# Changing a minibinder against a DUF4259 protein, side chain by side chain

The target is a DUF4259 domain-containing protein from Micromonospora, possibly just one domain of it. The binder is a 92-residue minibinder.

Target sequence: MGTWGEGPFDSDGAADFLDSLEELTPEARLVVVSRLLRSAGVPLSEWPCDLWDTEIIAAAAVLAVNVSGDDPFDAEQDVTEWLPKPLPAELQSLGLRALDEATALGGPWARSWTTDQSRAAALGAVARIREVLATPQRAGRGQMRMSGPH

Starting binder: MLRELLRKIRKLPKEEANRILRRFLSKVSERGEGIFFKLNQYFRKLAEAEERGDEKAVRKIEKKILRIFSFFARKKPEEFEEFRREIFRRAA

Backbone model:
């Protein structure tokens, strides 16, 4: 598999996945992303044979970029508006669980990094995705607001 | 611009192109040897697809190669520009 950088979009698998999403509507992208993240929510040994860690990591990154509105990973496409808003409340939790399974130490993704430096950089990118997904959405769900003075 | 770079790399003698490419990749990435190996696989598959007339495969493989060049053009622009200029000079 071709991998040229440590970011979530820097491999053939991730790039092919983004290409497949590009031609879809925002609603269809959400269905695909949700299905993938849910499928990866089981132990790695139980994954379907056609489920790829690079695609799961890319899907989690697309979700995170749509939550934050910012793409620090520099996808070729402008992915910041790819998913409809508001995002389903459970999707961030699904993303976190799927990401943890895809990036498990001792798993094939973690072992694919041949130097400690590249592995640390890749884990750093994953940590950025995790940080965004762990932050509750600001869309008012569960938040109390006080009336401001006018 | 990147398509022209690809065309010029492919016109050079294989040993010369590989020397320049390997030097560049080693300078810009600790993964340089792995990327070099993958690019050579793509060059081989590209030639095979062209020989059999598989236009869809040609476009797909070219896209994979150009993504790698585009990545380094953005992330290591000075080193990439030096590499591009050396290839253009040699293929002139």
């Amino acid at each position: 598999m071709g991998t040229w950088g440590e970011g979530p979009f820097d491999s053939d698998g991730a790039a092919d996945f983004l290409d497949s999403l590009e031609e879809l509507t925002p609603e269809a992208r959400l269905v695909v992303v949700s299905r993938l993240l849910r499928s990866a929510g089981v132990p790695l040994s139980e994954w379907p044979c056609d489920l790829w860690d690079t695609e799961i990591i890319a899907a989690a990154a697309v979700l995170a970029v749509n939550v934050s509105g910012d793409d620090p990973f520099d996808a070729e496409q402008d992915v910041t508006e790819w998913l409809p808003k508001p995002l389903p409340a459970e999707l961030q939790s699904l993303g976190l669980r799927a990401l943890d399974e895809a990036t498990a130490l001792g798993g094939p993704w973690a072992r694919s990094w041949t130097t400690d430096q590249s592995r640390a950089a890749a884990l750093g990118a994953v940590a950025r995705i995790r940080e965004v997904l762990a932050t509750p959405q600001r869309a008012g769900r569960g938040q109390m607001r006080m009336s401001g003075p006018h | 611009m990147l398509r022209e770079l690809l065309r010029k790399i492919r016109k050079l003698p294989k040993e010369e192109a590989n020397r320049i490419l390997r030097r560049f990749l080693s300078k810009v990435s600790e993964r340089g040897e792995g990327i070099f190996f993958k690019l050579n696989q793509y060059f081989r598959k590209l030639a095979e697809a062209e020989e059999r007339g598989d236009e869809k495969a040609v476009r797909k493989i070219e896209k994979k190669i150009l993504r790698i060049f585009s990545f380094f053009a953005r992330k290591k622009p000075e080193e990439f520009e030096e590499f591009r200029r050396e290839i253009f000079r040699r293929a002139a």

The target's site combines loop residues, including Trp4, Asp74, Glu76 and Trp113 through Thr115, with helical ones, including Asp12, Asp16, Asp19 and Ser118.

Every change below is made in the binder, and each candidate is compared with the best design so far. All structures and outcomes are computed estimates that only experiments could confirm.

## What do lysine 64 to glutamate and lysine 75 to tyrosine do?

Result: Predicted binding is far weaker, and both changes are dropped. In binder helix 4, Lys64 forms a salt bridge with target Asp16, while Lys75 only grazes target Asp74. The candidate cannot be placed reliably. Glutamate probably repels Asp16, though the two changes are not separated.

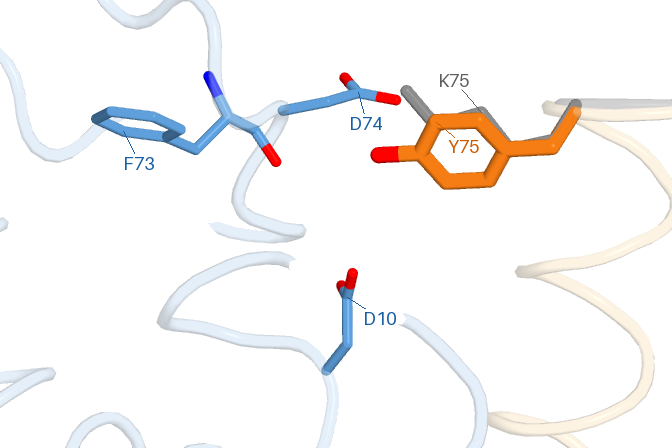
Lysine 75 to tyrosine, overlaid on the earlier pose, with the old side chain gray, the new one orange, and target Asp10, Phe73 and Asp74 blue. Each close-up shows one of several predicted models, with close polar atoms joined by dashes; the description keeps to bonds found in a majority of the models.

## How about glutamate 30 to histidine with arginine 74 to glutamate?

Result: This candidate is far inferior by the score. Binder Glu30 lightly brushes target Thr115 and Gln117, whereas binder Arg74 makes a salt bridge to target Asp74. No dependable pose emerges, and the charge reversal is the likelier cause.

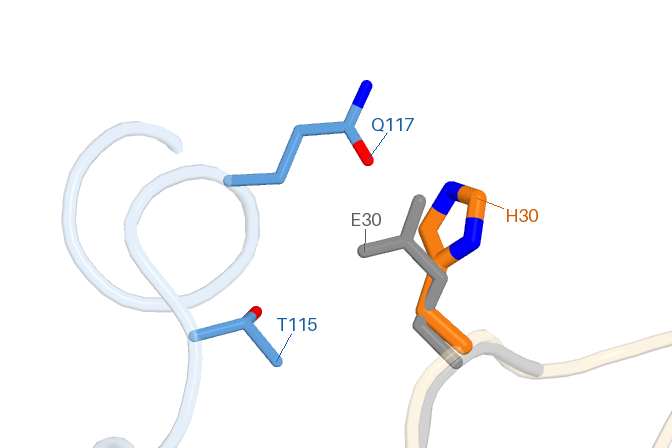
Glutamate 30 to histidine, overlaid on the earlier pose near target Thr115 and Gln117.

## What does arginine 74 to glutamate do alone?

Result: Again, predicted binding is much weaker. This change suffices to leave the pose uncertain, plausibly because it replaces attraction to target Asp74 with repulsion. The starting binder remains the best design so far.

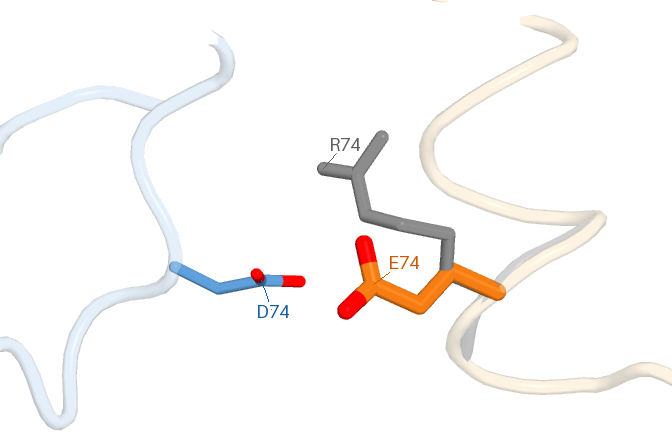
Arginine 74 to glutamate, overlaid on the earlier pose beside target Asp74.

## What follows from arginine 67 to leucine and lysine 75 to arginine?

Result: By the score, the pair is far inferior. Binder Arg67, in helix 4, rests against target Trp4 and Ala15 and forms salt bridges with target Asp19 and Glu76. Leucine cannot pair with those acids, which may explain why no convincing complex appears, although position 75 could contribute.

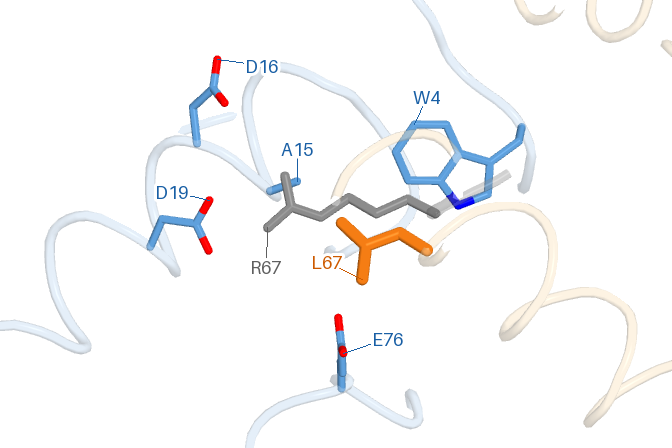
Arginine 67 to leucine among target Trp4, Ala15, Asp19 and Glu76.

## How do arginine 31 to glutamate and tyrosine 42 to histidine fare?

Result: Predicted binding is far stronger, and both changes carry forward. In a binder loop, Arg31 lies against target Thr3 and Trp113. Its replacement nestles against target Trp113, Thr114 and Ser118, hydrogen bonding to Ser118 and to both the side chain and backbone of Thr114.

In helix 3, binder His42 keeps the tyrosine's hydrogen bond to target Asp12. Elsewhere, binder Arg74 loses its packing against target Asp74 but retains the salt bridge. The new hydrogen bonds are a plausible source of the gain, but neither change is tested alone.

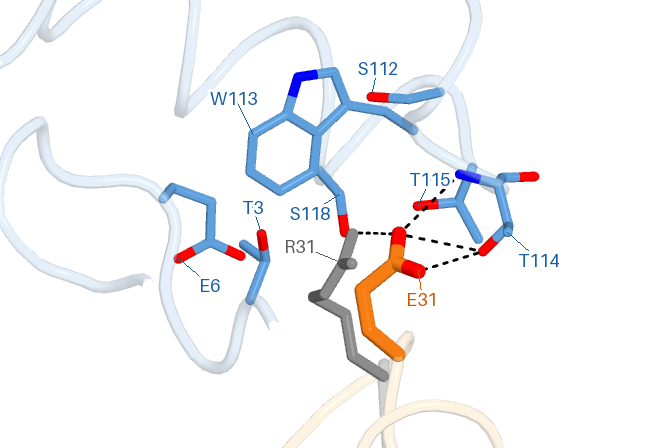
Arginine 31 to glutamate with target Thr3, Trp113, Thr114 and Ser118.

## What happens with glutamate 31 to serine?

Result: The candidate is far inferior by the score. Serine scarcely reaches target Thr114, the hydrogen bonds vanish, and neighboring binder Glu30 loses its contact with target Gln117. Serine can hydrogen bond too, so glutamate's reach and carboxylate appear to matter.

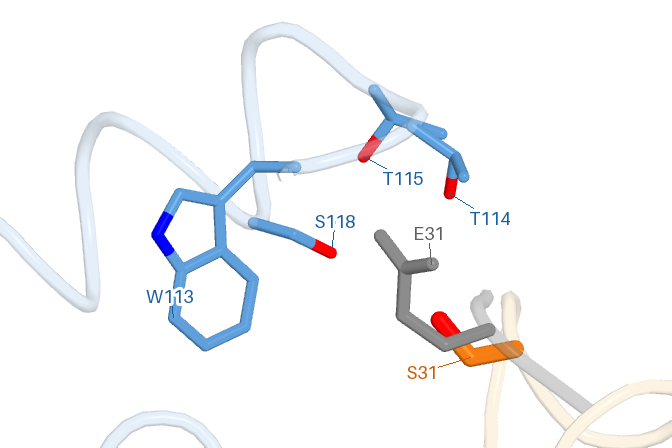
Glutamate 31 to serine near target Trp113, Thr114 and Ser118.

## What about phenylalanine 71 to glycine with lysine 75 to threonine?

Result: Much weaker binding is predicted. Binder Phe71, in helix 4, covers target Trp4, Gly5 and Asp10, while binder Lys75 is peripheral. The candidate has no trustworthy pose. Glycine removes the ring and can loosen a helix, making it the main suspect.

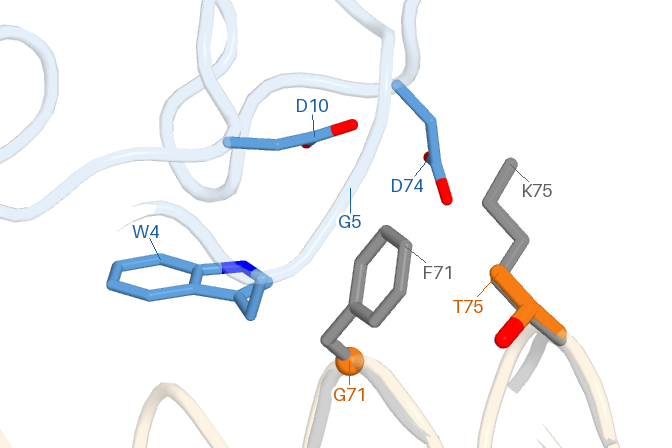
Phenylalanine 71 to glycine and lysine 75 to threonine, overlaid on the earlier pose with target Trp4, Gly5, Asp10 and Asp74.

## Where do glutamate 30 to aspartate and glutamate 31 to lysine lead?

Result: The score marks this pair as inferior. Binder Asp30 keeps a hydrogen bond to target Thr115 and leans on it instead of Gln117. Binder Lys31 contacts target Thr3 and Trp113 and bonds to the Ser112 backbone, giving up the Thr114 and Ser118 bonds. Binder Phe72 gains contact with target Trp4, but binder Arg74 loses its salt bridge. The polar losses seem to outweigh the gains.

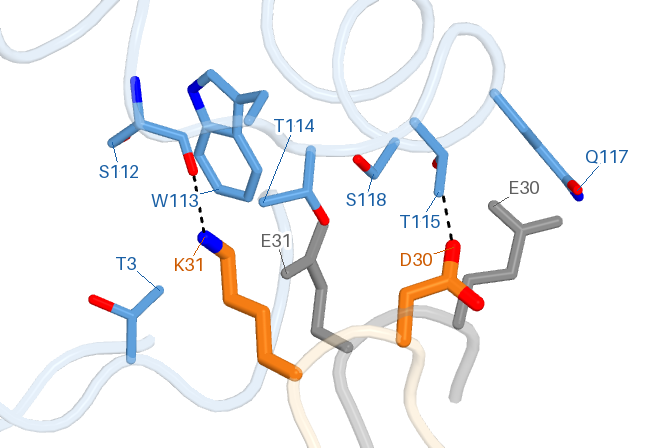
Glutamate 30 to aspartate and glutamate 31 to lysine with target Thr3, Ser112, Trp113 and Thr115.

## What comes of glutamate 31 to tyrosine and phenylalanine 71 to leucine?

Result: Predicted binding weakens sharply. The candidate's placement is too uncertain to show new contacts. Tyrosine may disrupt the bonds to target Thr114 and Ser118, and leucine may cover target Trp4 less fully than a ring does.

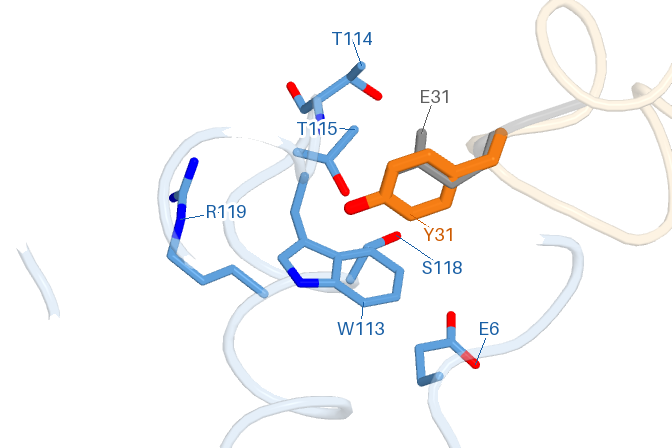
Glutamate 31 to tyrosine, overlaid on the earlier pose near target Trp113, Thr114 and Ser118.

## How do arginine 67 to proline and arginine 74 to lysine perform?

Result: They are far inferior by the score, with no reliable pose. Lysine preserves the positive charge facing target Asp74. Proline cannot bridge to target Asp19 and Glu76 and tends to break helices, so it is the more probable culprit.

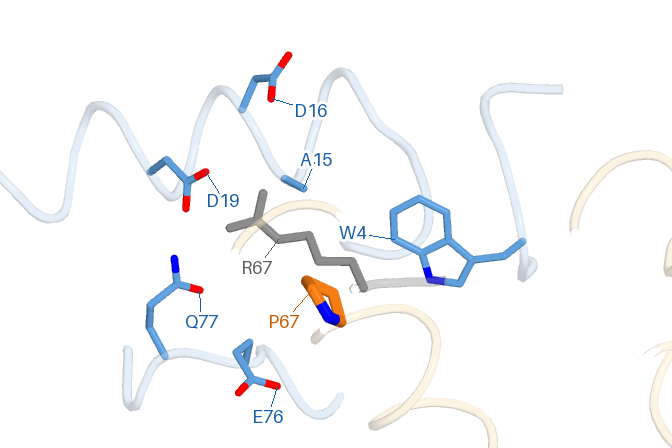
Arginine 67 to proline with target Trp4, Asp19 and Glu76.

## What is the effect of arginine 67 to glycine?

Result: This single change makes predicted binding far weaker. The binder no longer settles convincingly on the target. Glycine offers nothing to target Trp4, Asp19 or Glu76. Leucine, proline and glycine all lack arginine's charge, suggesting that its salt bridges are important.

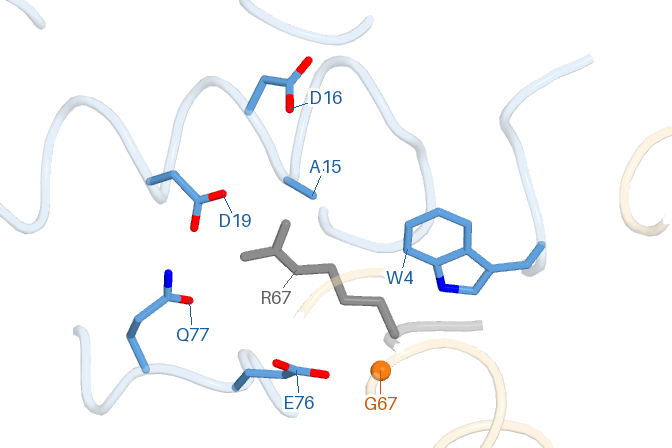
Arginine 67 to glycine beside target Trp4, Ala15, Asp19 and Glu76.

## What about glutamate 31 to tyrosine with lysine 63 to glutamate?

Result: By the score, this candidate is far inferior, and its pose is unresolved. Binder Lys63, in helix 4, pairs with target Asp19, which glutamate would likely repel. Binder Glu31 and its hydrogen bonds go too, so the blame cannot be divided.

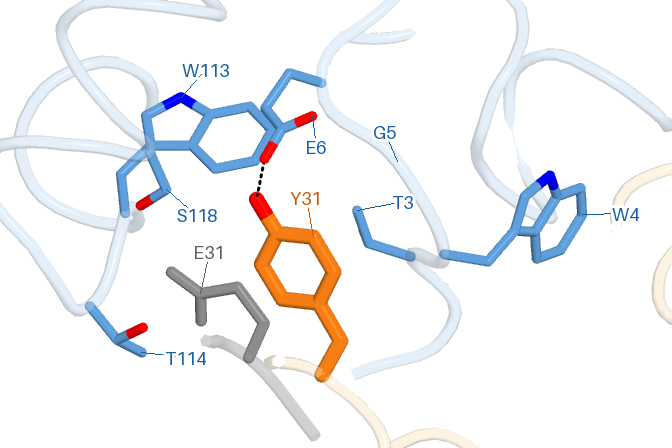
Glutamate 31 to tyrosine among target Thr3, Trp4, Trp113 and Thr114.

## What do glutamate 30 to proline and arginine 74 to lysine bring?

Result: The pair is superior by the score and becomes part of the best design so far. Binder Pro30 rests against target Thr115, giving up glutamate's hydrogen bond there and its contact with target Gln117. Binder Lys74 maintains the salt bridge to target Asp74. These contacts do not explain the gain. Proline might steady the loop, but either change could be responsible.

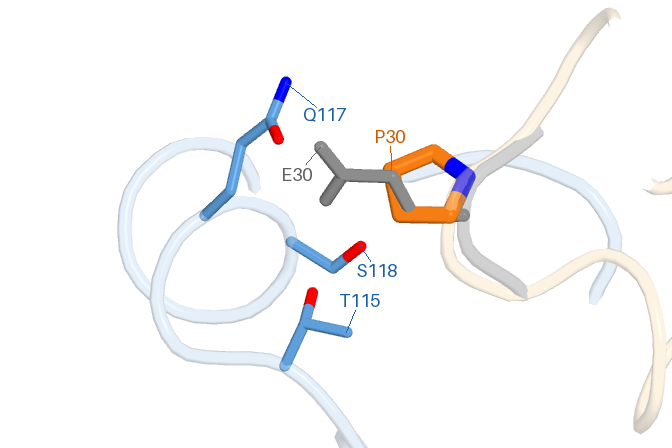
Glutamate 30 to proline near target Thr115, Gln117 and Ser118.

## How does lysine 38 to asparagine fare?

Result: Predicted binding is stronger, and the change is kept. In helix 3, binder Lys38 lies against target Met1 and Gly2. Asparagine leaves Met1, stays on Gly2 and adds a hydrogen bond to target Asp12, already the partner of binder His42. Its short amide seems well placed to donate that bond.

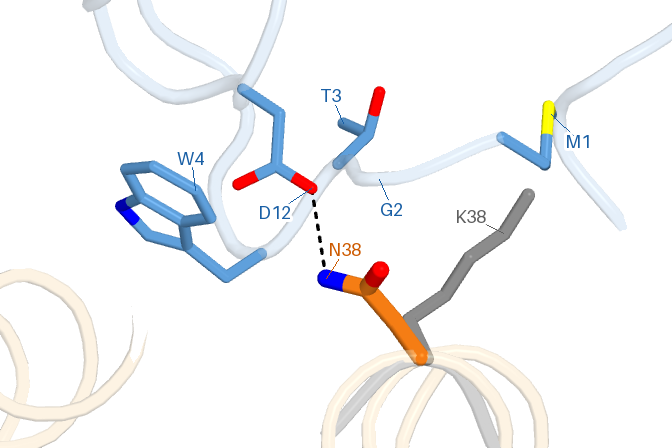
Lysine 38 to asparagine with target Met1, Gly2 and Asp12.

## What happens with lysine 63 to arginine and phenylalanine 72 to methionine?

Result: The candidate is inferior by the score. Binder Arg63 keeps the bridge to target Asp19 and adds one to Glu22, while position 72 only skims target Trp4 with either side chain. Binder Lys64 gains contact with target Asp12. However, binder Glu31 loses its contact with target Trp113 and the hydrogen bonds it has by now acquired to Thr115, which may cost more than the extra bridge brings.

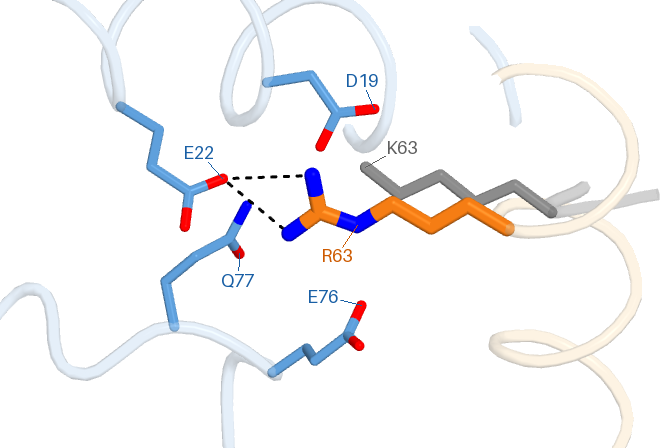
Lysine 63 to arginine near target Asp19 and Glu22.

## What do lysine 64 to glutamate and lysine 74 to leucine do?

Result: Binding is predicted to be far weaker, and neither change is kept. The two lysines form salt bridges with target Asp16 and Asp74, respectively. Reversing one charge and removing the other probably explains why no credible pose remains.

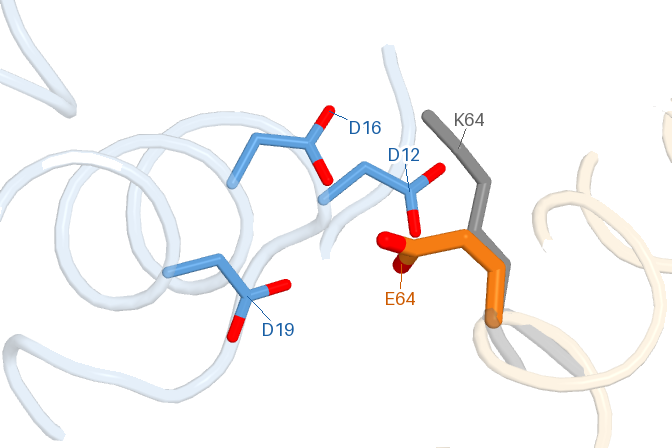
Lysine 64 to glutamate, overlaid on the earlier pose with target Asp12, Asp16 and Asp19.

## The changes carried forward

The best design overall combines glutamate 30 to proline, arginine 31 to glutamate, lysine 38 to asparagine, tyrosine 42 to histidine and arginine 74 to lysine. Its predicted binding is far stronger than the starting binder's, and its interface is modelled with confidence.

Final binder: MLRELLRKIRKLPKEEANRILRRFLSKVSPEGEGIFFNLNQHFRKLAEAEERGDEKAVRKIEKKILRIFSFFAKKKPEEFEEFRREIFRRAA

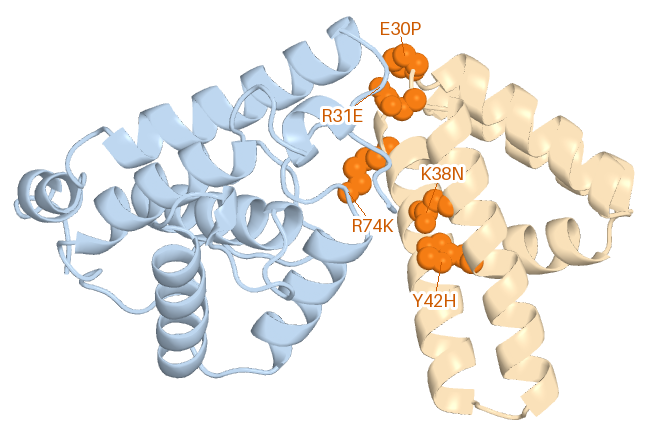
The whole final complex, with the target pale blue, the binder pale orange and the changed side chains as orange spheres.

## What this target wants from a binder

The predictions favor positive side chains along binder helix 4, facing the target's acids: Lys63 with Asp19, Lys64 with Asp16, Arg67 with Asp19 and Glu76, and Lys74 with Asp74. The evidence is clearest at positions 67 and 74, each changed alone. Binder Ile35, Ile68 and Phe71 supply hydrophobic cover for target Trp4, although the isoleucines go untested.

They also favor well-placed hydrogen bonding groups. Binder Glu31 engages target Thr114, Thr115 and Ser118, with proline accommodated next door at position 30, while binder Asn38 and His42 share target Asp12.

The predictions argue against acids facing the target's aspartates, against replacing binder Arg67 or Glu31 and, less conclusively, against removing the ring of binder Phe71.